# Designing a minibinder for a LuxR-type regulator

The target is a LuxR C-terminal-related transcriptional regulator from Desulfovibrionaceae, possibly one domain of the full protein. Its binding site spans helical surfaces and adjoining loops, which a 90-residue minibinder approaches mainly through its own helices 3 and 4.

Target sequence: MRVIASELATNISELTLTSRGKEVFELALEGKTISEISKLLCISFSGVLRHREKMLEENACHSMNELIAKYYGLFSSSSETTHCTGN

Starting binder: GPGGLRPMTKADRKYQRLFRAAVKTLKDPKKLKKMSKKELKRMLKNLKEIFIHLLKYADGDSPKAAKARKRLIKAFKKSFKKIKAAIKAA

The predicted pose of the binder on its target:
């Protein structure tokens, strides 16, 4: 496991996500559509949208890509230290 | 169309060109070796700003937006890895 990949994986825990919300978020990072996420998680299309709306509200974001930017902002802050704790 | 990405603005095309230029530099080991740590850190800051802008451009629920998001994340993760390695080596 590469240190850089490990840092990226751990940054998601700093977002306020439910367990199901995390699964939706991770599939969105992989480029899955709402329809694909619905099928993969066995949740209705509207159920996926409700998970998205909850995670956006809980993280003070207005879109999935804003949440993704916040996620990578946390990675950027972590990498601004002089040492890699997620080695 | 309504399921696609919005048309690119002049600013969107500028950030796309800036990203392509950054990738070209990152693919050139001779240029990277000649860059100071300070210059490389500035390039990293610029890459983050480009990423945020292009990610906002690719916002949406359409299949094209989903694909663009995946491609942007993949491309920028590769670029961040290269620039961070160059900073460490400088």
């Amino acid at each position: 496991m590469r240190v850089i990949a490990s840092e990226l994986a751990t940054n998601i825990s700093e977002l306020t996500l439910t367990s199901r919300g995390k699964e939706v978020f991770e599939l969105a990072l992989e480029g899955k559509t709402i329809s694909e996420i619905s099928k993969l998680l066995c949740i209705s299309f509207s159920g996926v949208l409700r998970h998205r709306e909850k995670m956006l509200e809980e993280n003070a974001c207005h879109s999935m890509n804003e949440l993704i930017a916040k996620y990578y902002g946390l990675f950027s802050s972590s990498s601004e230290t002089t040492h890699c704790t997620g080695n | 169309g309504p399921g696609g990405l919005r048309p690119m603005t002049k600013a969107d095309r500028k950030y796309q060109r800036l990203f392509r230029a950054a990738v070209k530099t990152l693919k050139d080991p001779k240029k990277l070796k000649k860059m100071s740590k300070k210059e490389l850190k500035r390039m990293l800051k610029n890459l983050k700003e480009i990423f945020i802008h292009l990610l906002k451009y690719a916002d949406g629920d359409s299949p094209k937006a989903a694909k663009a998001r995946k491609r942007l994340i993949k491309a920028f993760k590769k670029s961040f890895k290269k620039i961070k390695a160059a900073i460490k080596a400088a």

All structures and binding effects here are inferred by computation, not observed in experiments. Each round makes substitutions in the best binder so far, called the reference, and is compared with it. The starting binder is the first reference.

## Round 1

What does F51Y, in binder helix 3, do to binding?

Result: It brings a large predicted loss. F51 rests against target Y72, whereas the variant has no reliable bound arrangement. Tyrosine adds only a hydroxyl, so a polar ring tip may be unwelcome here.

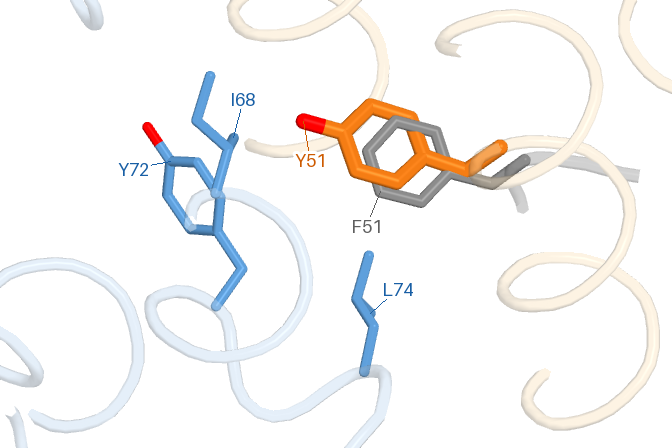
F51Y near target I68, Y72 and L74, with the old side chain gray, the new one orange and target residues blue. Throughout, dashed lines are the polar contacts of just the one model drawn; the text follows the consensus of the predictions, so the two can differ.

## Round 2

How does K77H, in helix 4, compare with the reference?

Result: The predicted loss is large. K77 lies against target L8 and Y72, but with histidine the binder cannot be placed with confidence. Lysine's long hydrocarbon stem may reach surfaces that a shorter, stiffer ring cannot.

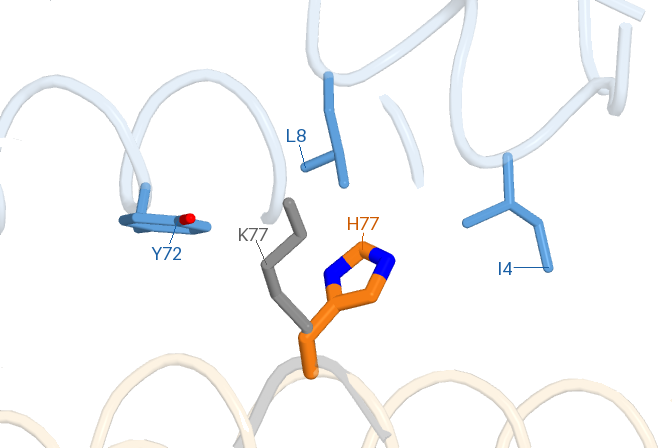
K77H laid onto the earlier design's pose, near target I4, L8 and Y72.

## Round 3

What follows from D59V, in the loop between helices 3 and 4?

Result: A large loss is predicted. D59 hydrogen-bonds to target S63 and touches N65, while the variant's position is uncertain. Valine's side chain cannot form that bond, a likely cause.

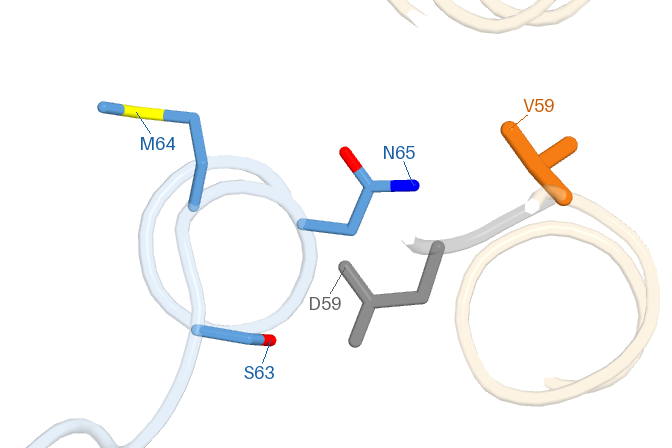
D59V superimposed on the earlier design's pose, beside target S63, M64 and N65.

## Round 4

How does the binder respond to D61Y, in the same loop?

Result: It suffers a large predicted loss. D61 forms a salt bridge with target R52, and no dependable complex emerges with tyrosine. Removing the negative charge probably costs an anchor.

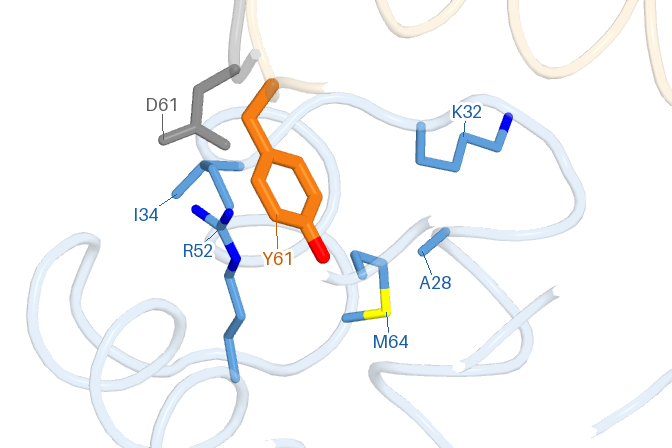
D61Y with target residues including K32, I34 and R52.

## Round 5

What happens when L55K in helix 3 is combined with P63A in helix 4?

Result: Together they give a large predicted loss. L55 nestles against target N65, I68 and A69 and hydrogen-bonds to N65 through its backbone, while P63 touches target T33. The variant's binding mode is unresolved. Burying a charge or losing proline's rigidity could each contribute.

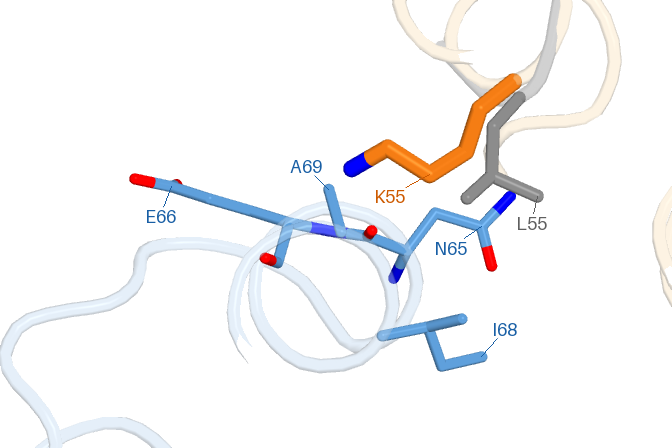
L55K laid onto the earlier design's pose, near target N65, E66, I68 and A69.

## Round 6

What is the effect of K84Y, late in helix 4?

Result: This is a predicted gain, and the variant becomes the reference. K84 has no lasting contact, whereas Y84 lies against target I4 and L8. The broad ring plausibly extends the interface over these hydrophobic side chains.

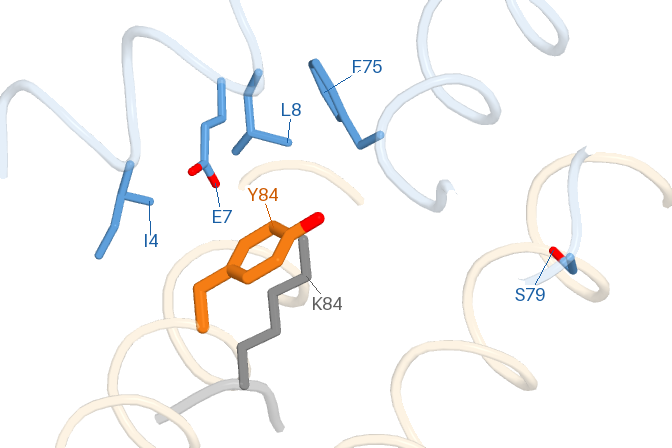
K84Y with target residues including I4, E7 and L8.

## Round 7

How do K56N in helix 3 and K81I in helix 4 fare together?

Result: The pair produces a large predicted loss. In the reference, K56 has no stable partner and K81 touches target I4. The variant yields no trustworthy complex, so the contacts cannot show which substitution matters.

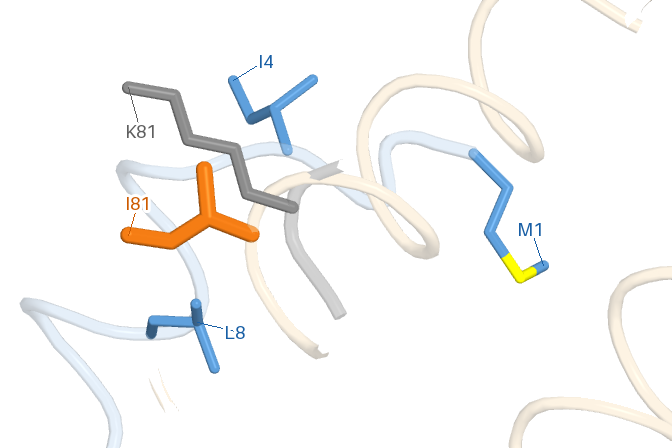
K81I near target M1, I4 and L8.

## Round 8

What does R69H change in helix 4?

Result: A large predicted loss follows. R69 hydrogen-bonds to target N65 and the backbone of A28, and leans on I68. With histidine, the binder's placement is doubtful. The ring probably lacks the reach and hydrogen-bond donors to span these partners.

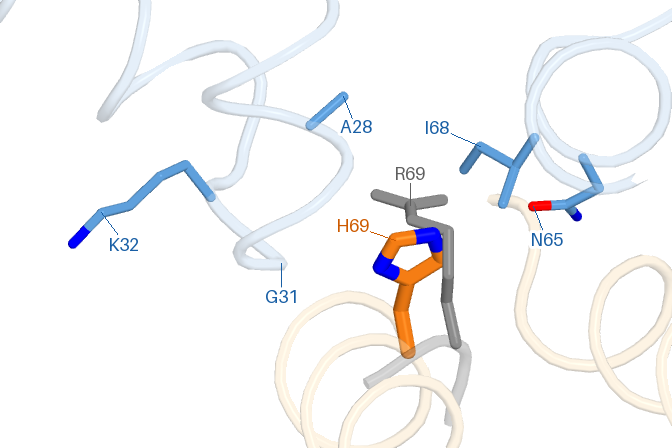
R69H near target A28, G31, K32, N65 and I68.

## Round 9

How does the loop substitution D59A perform?

Result: It gives a large predicted loss. D59 bonds to target S63 and touches N65, and replacing it again leaves the complex poorly defined. With both small alanine and branched valine losing, the missing carboxylate is a likelier explanation than crowding.

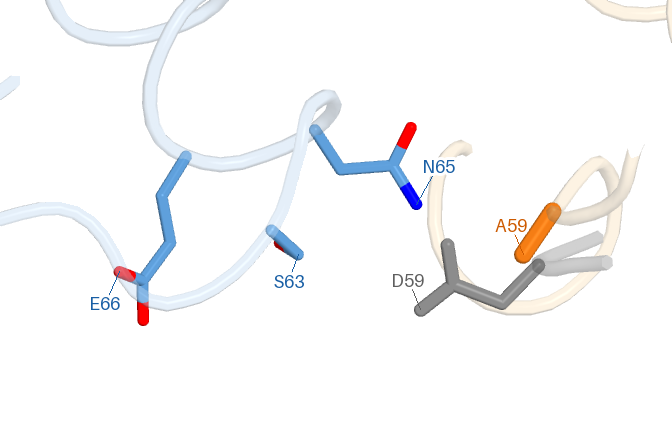
D59A beside target S63, N65 and E66.

## Round 10

What comes of pairing K45E in helix 3 with A66M in helix 4?

Result: The outcome is a large predicted loss. Neither K45 nor E45 steadily touches the target. M66 keeps alanine's contact with target T33 and adds I34, but binder R69 loses its bond to the A28 backbone. Methionine's bulk might displace the helix, although the charge reversal could also be responsible.

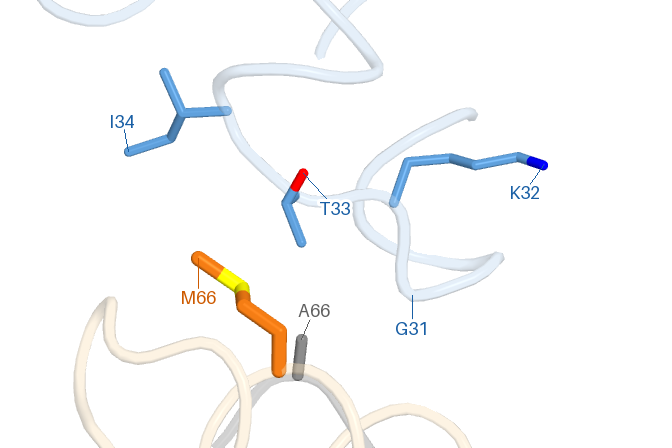
A66M near target G31, K32, T33 and I34.

## Round 11

How does A58M, at the end of helix 3, affect binding?

Result: The predicted loss is large. Both residues hydrogen-bond to target N65 through their backbone. Elsewhere, binder D61 picks up target I34 and Y84 picks up A5 and S6, but R69 loses its bond to the A28 backbone and I73 leaves L29. The larger side chain may shift the binder, trading central contacts for peripheral ones.

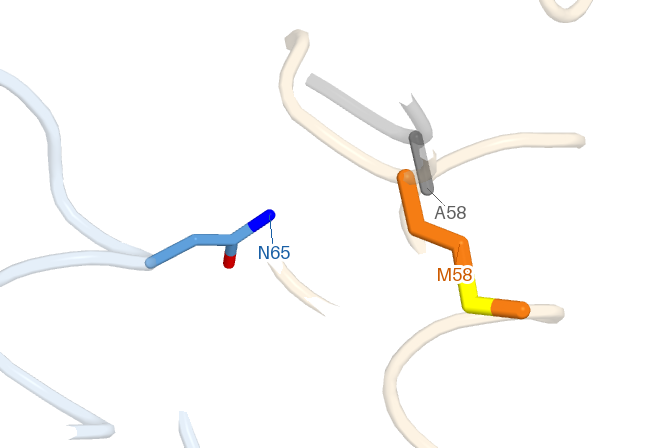
A58M beside target N65.

## Round 12

What is the outcome of D61Q in the loop?

Result: A large loss is predicted. D61 pairs with target R52, while the glutamine variant finds no convincing position. Glutamine is polar but, like tyrosine, neutral, which suggests that the negative charge itself matters.

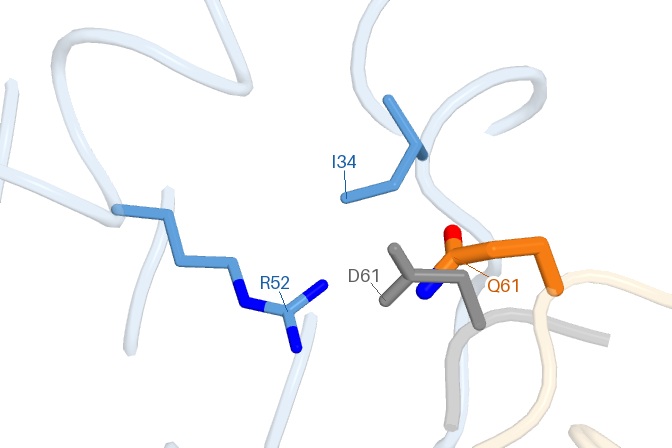
D61Q near target I34 and R52.

## Round 13

Where does I73L, in helix 4, stand against the reference?

Result: It registers a predicted loss. Leucine touches the same target residues as isoleucine, L29, I68 and Y72, and binder I52 even gains F75. These contacts do not explain the result, though isoleucine's branching may fit the hydrophobic patch more closely.

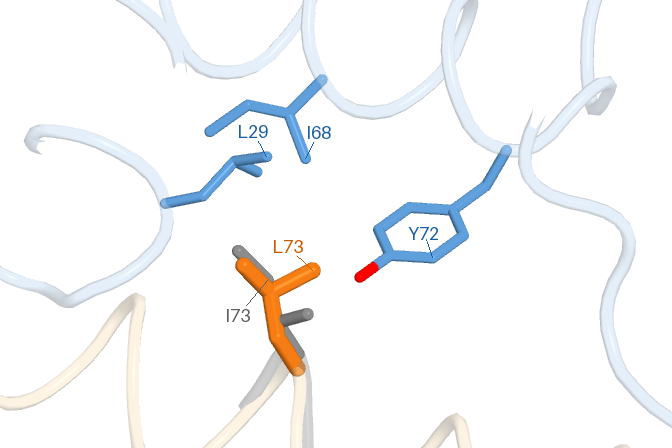
I73L among target L29, I68 and Y72.

## Round 14

What does L55H do in helix 3?

Result: It causes a large predicted loss. L55 sits against target N65 and A69, with its backbone bonded to N65, but the variant cannot be reliably positioned. A flat, polar ring seems a poor replacement for a compact hydrocarbon.

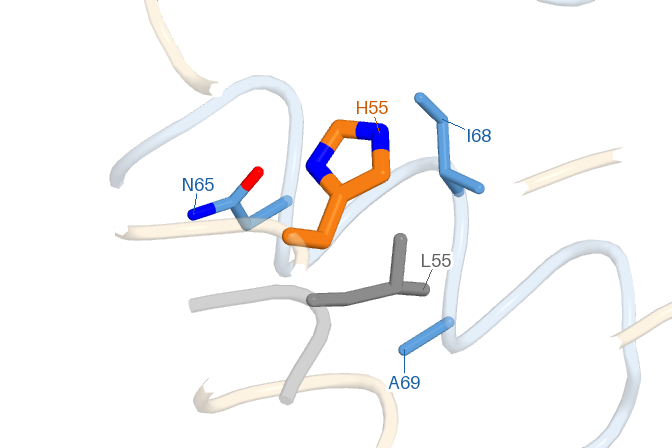
L55H near target N65, I68 and A69.

## Round 15

How does the binder fare with K81R in helix 4 and A90Q at its C-terminus?

Result: The combination earns a predicted gain and becomes the reference, retaining Y84. K81 touches target I4, whereas R81 has no steady partner here, and neither does A90 or Q90. The binder shifts, bringing its D61 against target I34. That repositioning may help, but neither substitution can be credited alone.

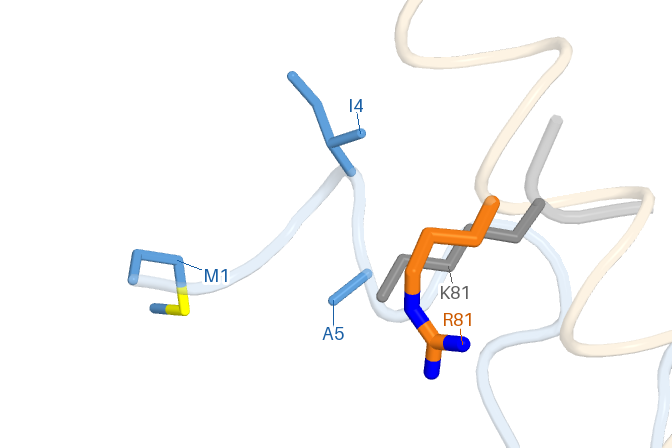
K81R near target M1, I4 and A5.

## Round 16

What follows from K56I in helix 3?

Result: A gain is predicted, and I56 joins the reference. K56 has no persistent contact, while isoleucine settles against target E66, perhaps along its hydrocarbon stem. Binder R69 gives up its hydrogen bond to target N65, so that bond appears dispensable in this setting.

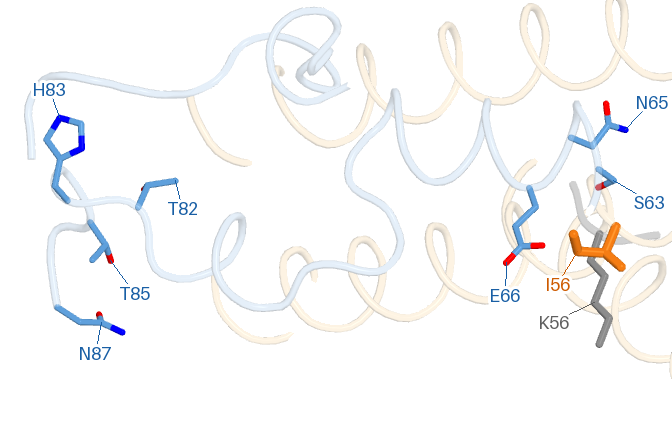
K56I with target residues including S63, N65 and E66.

## Round 17

How does L55M, in helix 3, compare?

Result: It shows a large predicted loss. Methionine keeps the backbone bond and packing with target N65 but touches I68 instead of A69. Binder F51 also loses target L8, I52 loses F75, and Y84 loses A5. Hydrophobicity alone seems insufficient, and leucine's shape may seat the surrounding interface.

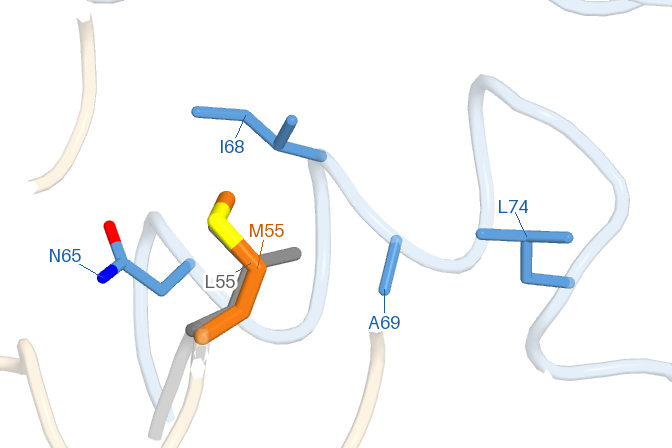
L55M near target N65, I68, A69 and L74.

## Round 18

What happens with Y84L in helix 4?

Result: The predicted loss is large. In the current reference, Y84 lies along target A5, S6 and E7, whereas leucine only grazes E7. Binder F51 also parts from target L8 and Y72. Tyrosine's broad ring probably holds this loop in a way that neither leucine nor the original lysine can.

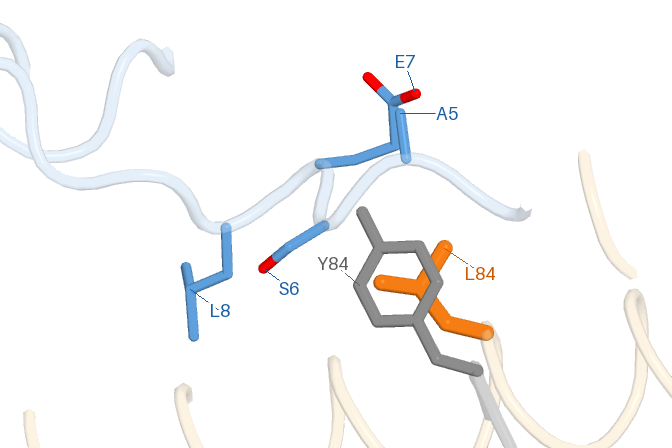
Y84L beside target A5, S6, E7 and L8.

## Round 19

What is the effect of L55R in helix 3?

Result: A large predicted loss results. Leucine packs against target N65 and A69 and bonds to N65 through its backbone, while arginine leaves the bound arrangement uncertain. Alongside the other replacements here, this suggests a snug site suited to leucine's shape and lack of polarity.

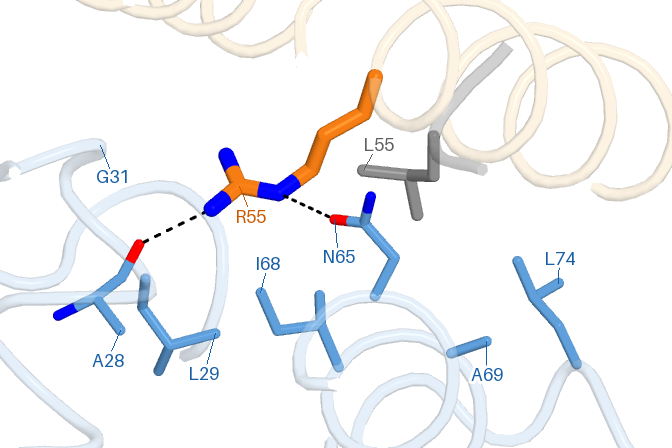
L55R with target residues including N65, I68 and A69.

## What this target wants from a binder

The best design comes from round 16 and carries K56I, K81R, K84Y and A90Q. It shows a large predicted gain over the start, with a confidently modelled interface.

Final binder: GPGGLRPMTKADRKYQRLFRAAVKTLKDPKKLKKMSKKELKRMLKNLKEIFIHLLIYADGDSPKAAKARKRLIKAFKKSFRKIYAAIKAQ

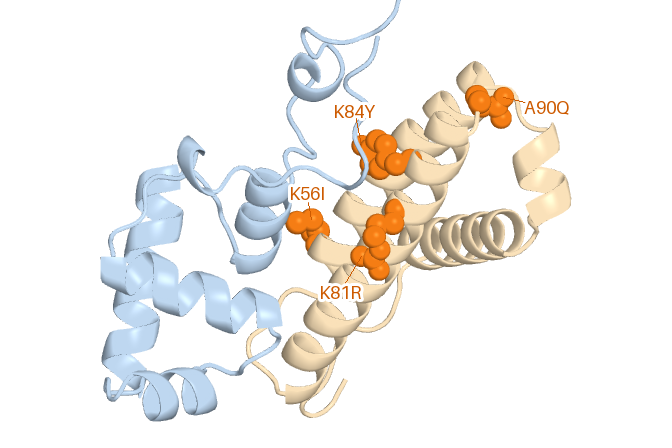
The final complex, with the target pale blue, the binder pale orange and side chains that differ from the start as orange spheres.

The predictions favor a closely fitted hydrophobic center: binder F51 against target L8, Y72 and L74, L55 against N65 and A69, and I73 against L29, I68 and Y72. Beside it, they favor isoleucine at 56 against target E66 and tyrosine at 84 along the A5 to E7 loop.

They also favor specific polar anchors. Binder D59 bonds to target S63 and the N65 backbone, D61 pairs with R52, and R69 reaches the backbone of A28 and K32. Lysine is preferred to histidine at binder position 77. R81, which touches target E7 in the final model, and Q90 are supported only as a pair.

The predictions argue against neutralizing D59 or D61, shortening R69, putting polar side chains at 51 or 55, or enlarging A58 and, less certainly, A66. Even conservative hydrophobic swaps at 55 and 73 bring predicted losses, so side-chain shape deserves as much attention as chemical class.